The target is a bacterial addiction module antidote protein of the HigA family.

Target sequence: MAMHNPPHPGSILREDVLPELDITVNQVAEQVGVNRVTLSRVINEHSGVSVEMALKLEAWYDQLGYKGGRAEHWLKMQLAHDLWQARQHAA

Starting minibinder: DNYNLDFVDERDFDPDAVNDMTNDVMAALMKEFGDQLKDDQKETLREDALIAVMIMFKLNGDGDENDDETKSVIIDVLSDMVEQLLAANQ

The predicted pose of the binder on its target:
Amino acid sequence: MAMHNPPHPGSILREDVLPELDITVNQVAEQVGVNRVTLSRVINEHSGVSVEMALKLEAWYDQLGYKGGRAEHWLKMQLAHDLWQARQHAA
Amino acid sequence: DNYNLDFVDERDFDPDAVNDMTNDVMAALMKEFGDQLKDDQKETLREDALIAVMIMFKLNGDGDENDDETKSVIIDVLSDMVEQLLAANQ
Repeated sequence: MAMHNPPHPGSILREDVLPELDITVNQVAEQVGVNRVTLSRVINEHSGVSVEMALKLEAWYDQLGYKGGRAEHWLKMQLAHDLWQARQHAA
Repeated sequence: DNYNLDFVDERDFDPDAVNDMTNDVMAALMKEFGDQLKDDQKETLREDALIAVMIMFKLNGDGDENDDETKSVIIDVLSDMVEQLLAANQ
């Protein structure tokens, strides 16, 4: 149904969010409150955004005073990506 | 390593919870789009809904059919897909 491959939310963090804020993965992990390796796996698209991660990203955006970054947004992105991937394997 | 969707199935979670959330999702989609979909499209949509529920349960690490936030996320994603389908050539 989707016309194109929806991006993994980790790519949004890696390519849009981190560069705009000019901060490192280590700094984000400290601010978000997650293990650096766990965050790195998401950013490199080796792990999906869990509900726990999505809530922490939302709280992080709130701490920064930025609009957006709602948990539902991260989860919708992750679901759309995963569903598209699953359809590529289905007959 | 946690990203392999090929192993997501009902055995990892309570199959009744999976089916209950899938039915709730489908009820919402049929209320909005049921008159606009052919039977084969409804069947395909149910398959997508089942897969979406299993994806979300895996992301959450549990299978709670009463998780309204998860249900809402699934409904929104599938609604957008149905709207795109209906706009494309139907």

Nothing here was measured in an experiment: all structures and binding effects are computational predictions.

Binding-wise, the variant with L5S and V77F is predicted to be about unchanged. In the binder's opening loop, serine gives up the contact L5 made with target A86. On its third helix, F77 keeps valine's contacts with target L79 and A80 and trades K76 for L83. A larger hydrophobic side chain seems to fit there, but the starting design remains the best so far.

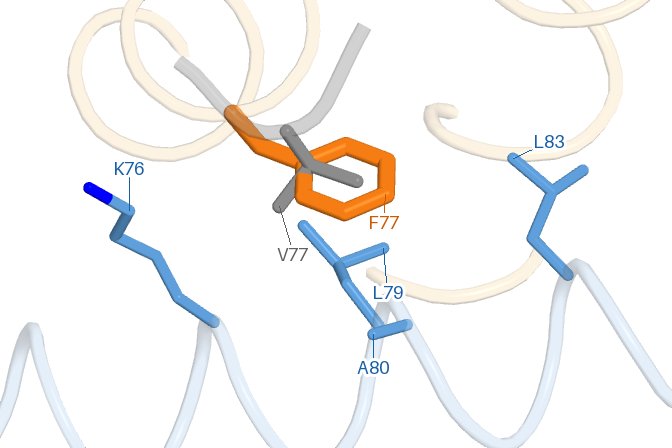
V77F beside target K76, L79, A80 and L83, with the old side chain in gray, the new one in orange and target residues in blue. Here and below, any dashes link polar atoms that lie close in one sampled model; the description keeps to bonds found in a majority of the models.

Making V73W and D76Y in the binder greatly weakens predicted binding. V73 sat against target L75 and K76, while D76 formed a salt bridge with that same lysine. The variant has no reliable bound model, so its new contacts are unknown. Crowding by two large rings and loss of the charge pair are both plausible causes. Neither replacement is kept.

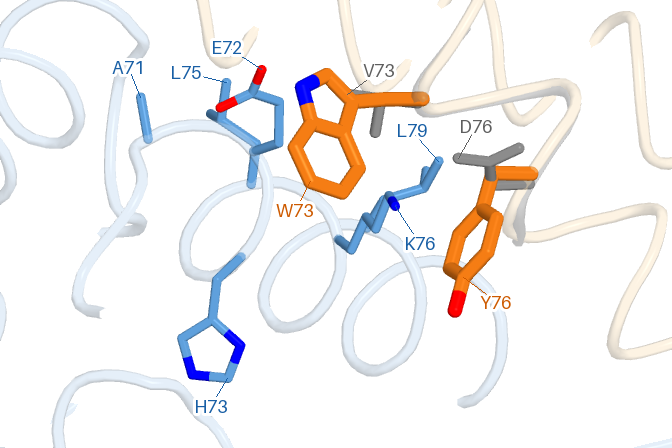
V73W and D76Y overlaid on the earlier design's pose, near target E72, L75, K76 and L79.

What is modeled next is D64L, and it appears to leave binding essentially unaffected. This binder loop position makes no lasting contact with the target as either aspartate or leucine, which probably explains why removing the charge matters so little. The starting design stays.

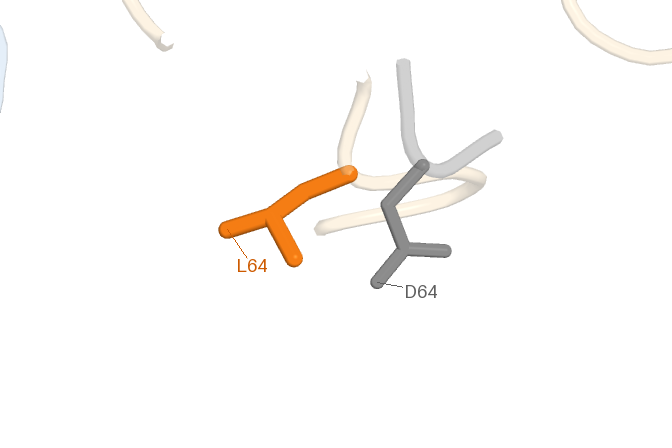
D64L, with no target residue near enough to draw.

Think of D1S with I51F as a predicted upgrade to binding. On the binder's second helix, I51 touched target L83, whereas the broader phenylalanine ring covers both L83 and A86. Binder Y3 also gains contacts with target L83 and R87, including a hydrogen bond to the arginine, while binder M81 eases away from L83. At the binder's tip, S1 merely loses a faint contact with target H46. The ring looks the likelier contributor, though the pair is not tested separately. Both replacements enter the best design so far.

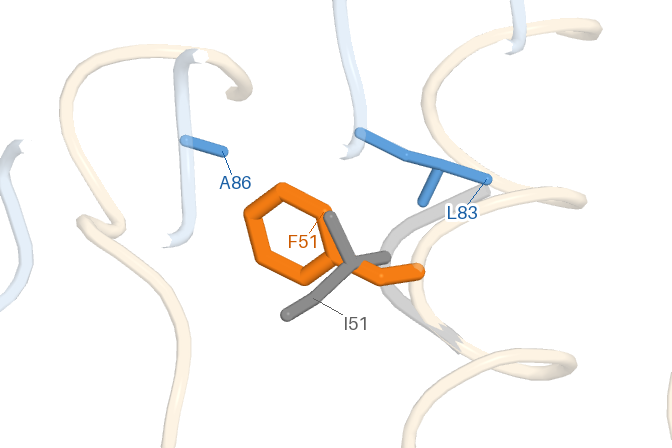
I51F with target L83 and A86.

With V77D, the modeled interaction with the target suffers badly. Binder V77 rested against target K76, L79 and A80, and the aspartate variant cannot be placed with confidence. Phenylalanine was tolerated here, so the likely problem is charge: a carboxylate would have to shed water to sit on a mostly nonpolar surface. Valine stays.

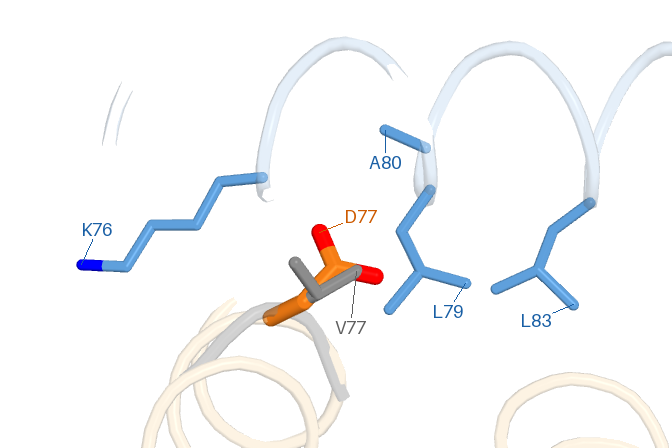
V77D overlaid on the earlier design's pose, with target K76, L79, A80 and L83.

In binding terms, the variant with L59R and M81F is predicted to be severely impaired. On the binder's second helix, L59 leaned on target Q78 and shared a backbone hydrogen bond with target V51. Arginine loses that bond but touches target V49, S50 and Q78 and forms a salt bridge with D82. On the third helix, F81 makes firmer contact with target L83 than methionine did. These contacts look reasonable and do not explain the drop. Both replacements are set aside.

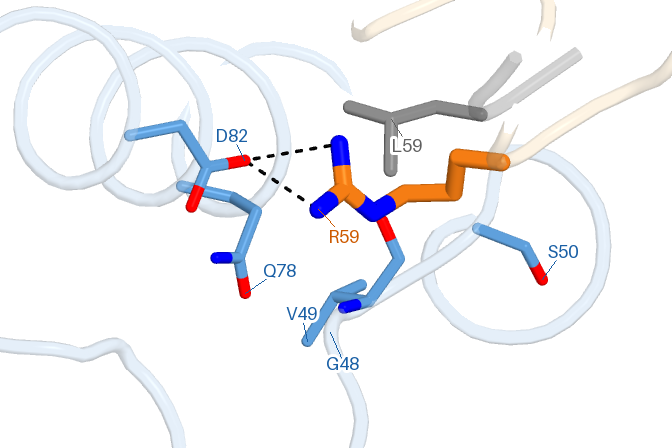
L59R among target G48, V49, S50, Q78 and D82.

Putting F7N and V73N into the binder sharply weakens computed binding. F7, in the opening loop, lay against target Q85 and A86, and V73 met target E72, L75 and K76. No trustworthy pose emerges for the variant. Swapping two hydrophobic side chains for polar amides probably costs packing at separate points along the target helix, though either could account for most of the loss. Neither is carried forward.

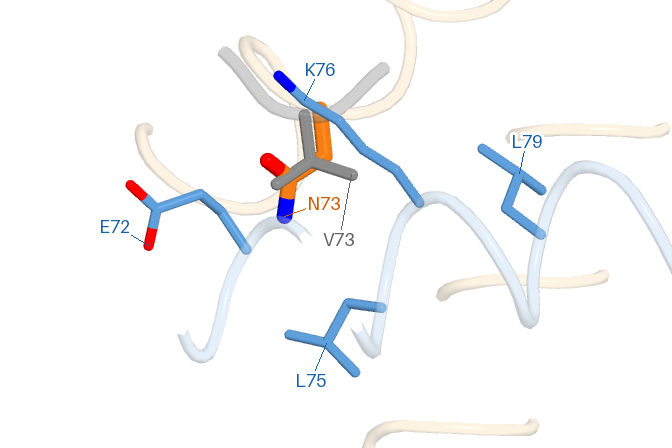
V73N with target E72, L75, K76 and L79.

The next model carries N23D, which appears to make little difference to binding. The position lies on the binder's first helix, and neither asparagine nor aspartate holds a contact with the target, so the added charge presumably has little to attract or repel. The best design so far keeps N23.

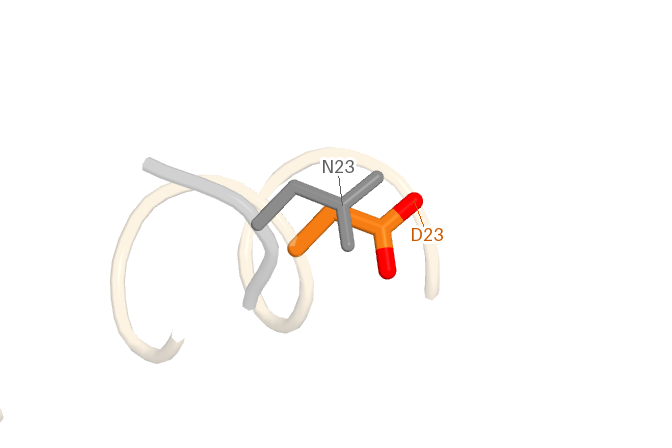
N23D, with no target residue within drawing range.

Consider L78R a major downgrade to predicted binding. L78, on the binder's third helix, only grazed target L83, yet the arginine variant yields no dependable complex. So faint a contact hardly explains the result. One possibility is that leucine helps hold the binder's own helices together, a job for which a long, charged side chain is poorly suited. L78 is retained.

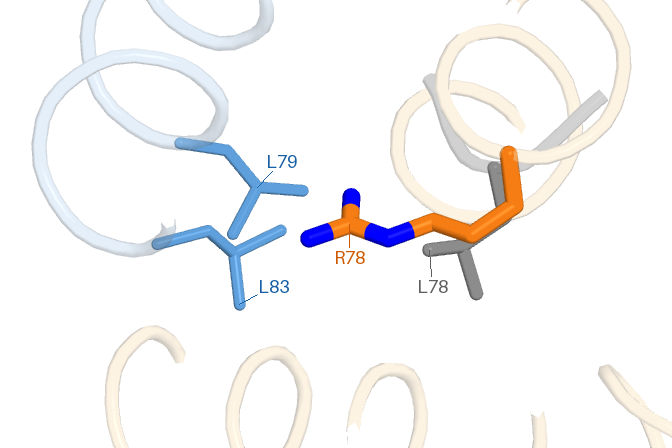
L78R overlaid on the earlier design's pose, near target L79 and L83.

The interaction between the target and the variant with Y3V and F7T is predicted to suffer heavily. Binder Y3 spanned target L83, A86 and R87 and hydrogen-bonded to R87, while valine reaches only H89. T7 loses phenylalanine's hold on target Q85 and A86. Binder N4, although unchanged, also loses its backbone hydrogen bond with target A86 and its contact with H89. This suggests that one or both rings help position the whole loop, and both stay.

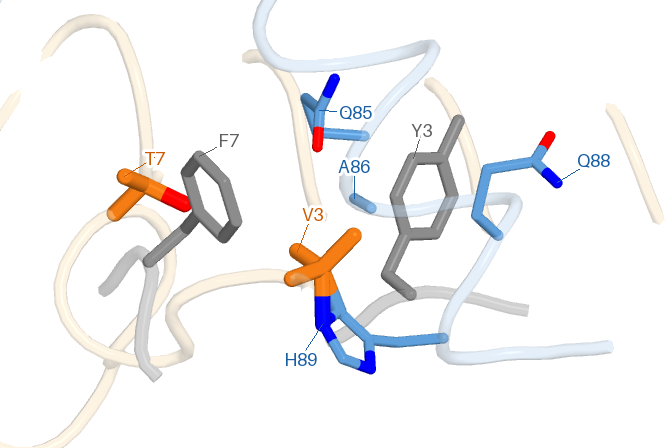
Y3V and F7T, with the old binder overlaid on the new pose, beside target Q85, A86, Q88 and H89.

As for binding, the D80P variant is predicted to be improved. D80, on the binder's third helix, had no consistent partner on the target, whereas proline rests against target M1. Proline often disrupts a helix, but here the new nonpolar contact, or perhaps the removal of a charge, seems to outweigh that cost. D80P joins the best design so far.

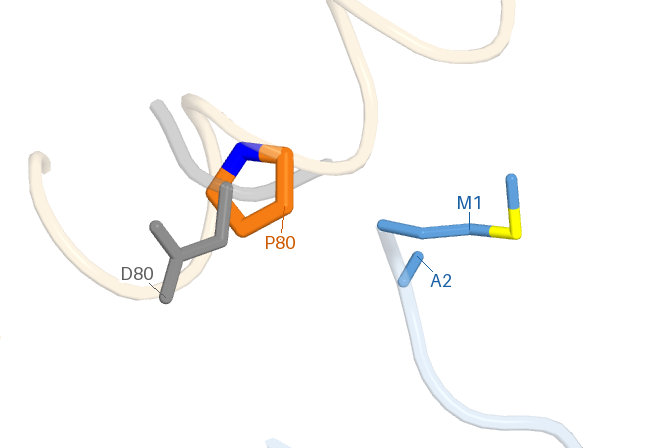
D80P next to target M1 and A2.

Together, A52V and P80I in the binder weaken predicted binding by a wide margin. A52, on the second helix, tucked its methyl group against target L79 and L83, and P80 touched target M1. The variant's placement is too uncertain to give new contacts. Branched valine may be too bulky for alanine's space, but losing the proline could matter too. A52 and P80 both remain.

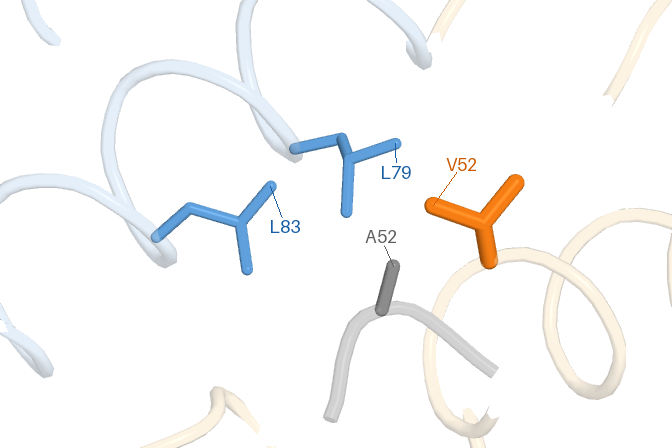
A52V with target L79 and L83.

Modeled in this case are F7L and I55K, and they appear to impair binding severely. On the binder's second helix, I55 nestled against target L79, D82 and L83. Lysine forms a salt bridge with D82 but loses both leucines. In the binder's loop, L7 no longer holds the target, and N4 loses its hydrogen bonds to the backbone of target A86 and H89. A new charge pair apparently cannot pay for the lost packing and the loosened loop, so the variant is dropped.

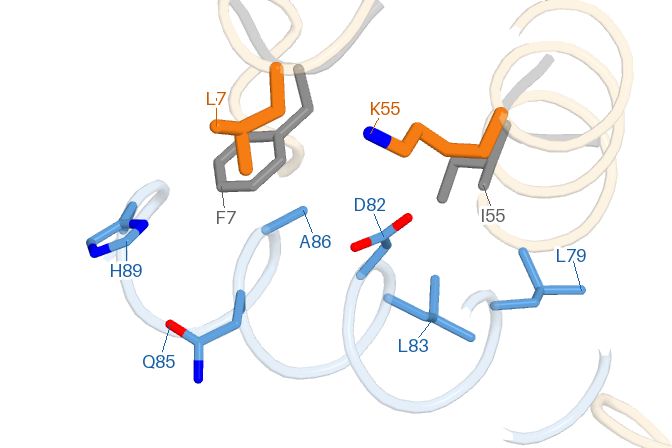
I55K and F7L with target L79, D82, L83, Q85, A86 and H89.

Count L59Y with D64L as an upgrade to modeled binding. Tyrosine keeps leucine's contact with target Q78, adds G48 and D82, and hydrogen-bonds to D82. Position 59 loses its backbone bond to target V51, but neighboring binder N60 now bonds to that residue's backbone and touches target S50. L64 just brushes target V51, where aspartate made no contact. Tyrosine plausibly suits this partly polar patch by offering both a ring and a hydroxyl, although the gain belongs to the pair. Both replacements go into the best design so far.

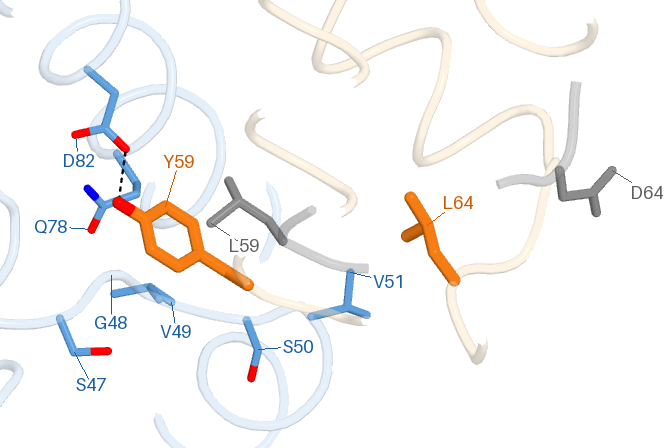
L59Y and D64L near target G48, S50, V51, Q78 and D82.

With N2S and A52V, the computed interaction suffers greatly. Binder position 2 skims target A86, R87 and A90 both before and after, and V52 meets the same target leucines as alanine, L79 and L83. Farther away, binder N4 and F7 lose packing against target A86, and N4 against H89 too. Both variants containing A52V fare poorly, which suggests that its extra bulk changes how the binder sits, though it is never tested alone. Neither replacement is kept.

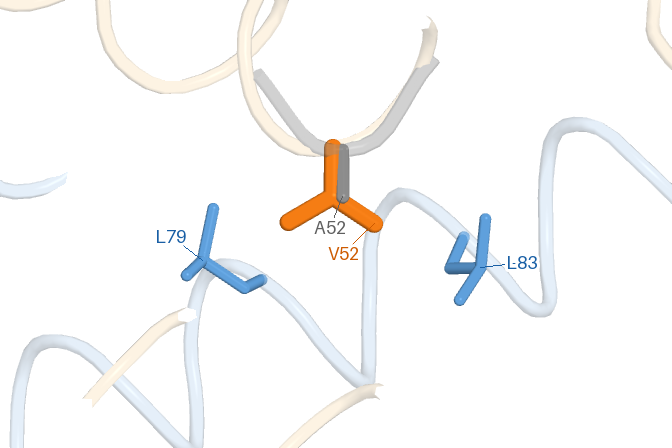
A52V beside target L79 and L83.

Binding-wise, the variant with Y59L and N66S is predicted to be much the same. Returning to leucine removes the hydrogen bond to target D82, but keeps the Q78 contact, adds S50 and restores the backbone bond with V51. Binder L64 now settles against target E52 and L55, while binder N60 loses its links to S50 and the V51 backbone. Binder loop position 66 stays clear of the target either way. Gains and losses may cancel, which cautions against crediting tyrosine alone for the earlier improvement. The best design so far is unchanged.

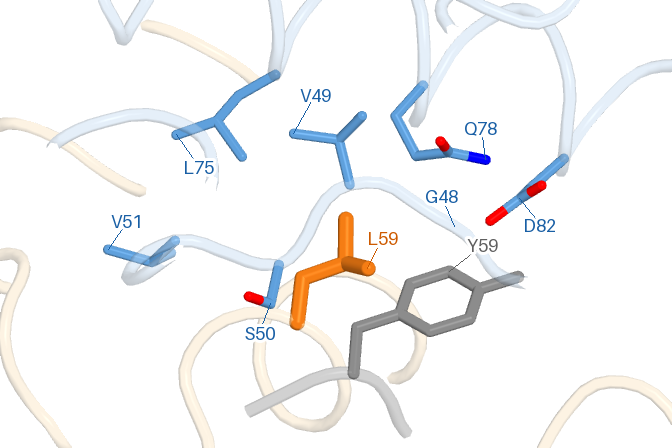
Y59L among target G48, S50, V51, Q78 and D82.

The best design overall carries D1S, I51F, L59Y, D64L and D80P. It ranks far above the start in predicted binding, and its interface is modeled with confidence.

Final sequence: SNYNLDFVDERDFDPDAVNDMTNDVMAALMKEFGDQLKDDQKETLREDALFAVMIMFKYNGDGLENDDETKSVIIDVLSPMVEQLLAANQ

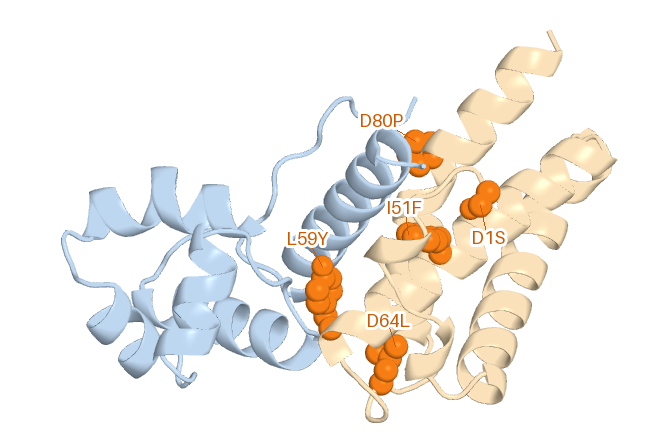
The whole final complex, with the target in pale blue, the binder in pale orange and side chains that differ from the start as orange spheres.

The predictions favor a binder that covers the nonpolar face of the target helix running through L75, L79, A80, L83 and A86. On the binder's second helix, that means an aromatic ring at 51, a small side chain at 52 and a hydrophobic one at 55. On its third helix, the favored set is a compact valine at 73, a nonpolar residue at 77 and leucine at 78, with D76 pairing with target K76 and P80 meeting target M1 and A2.

At one edge of that patch, the models prefer aromatic residues at binder positions 3 and 7, with N4 between them hydrogen-bonding to the target backbone. At the other, around target V51 and Q78, either tyrosine or leucine serves at binder position 59 when leucine occupies 64.

The predictions argue most directly against aspartate at binder position 77 and arginine at 78, each tested alone. The paired replacements also warn, less specifically, against enlarging 52, putting a bulky or polar residue at 73, and stripping the rings from the opening loop. Nor do they favor a positive charge at binder position 55 or 59: both such variants gain a salt bridge to target D82, yet are predicted to bind far worse.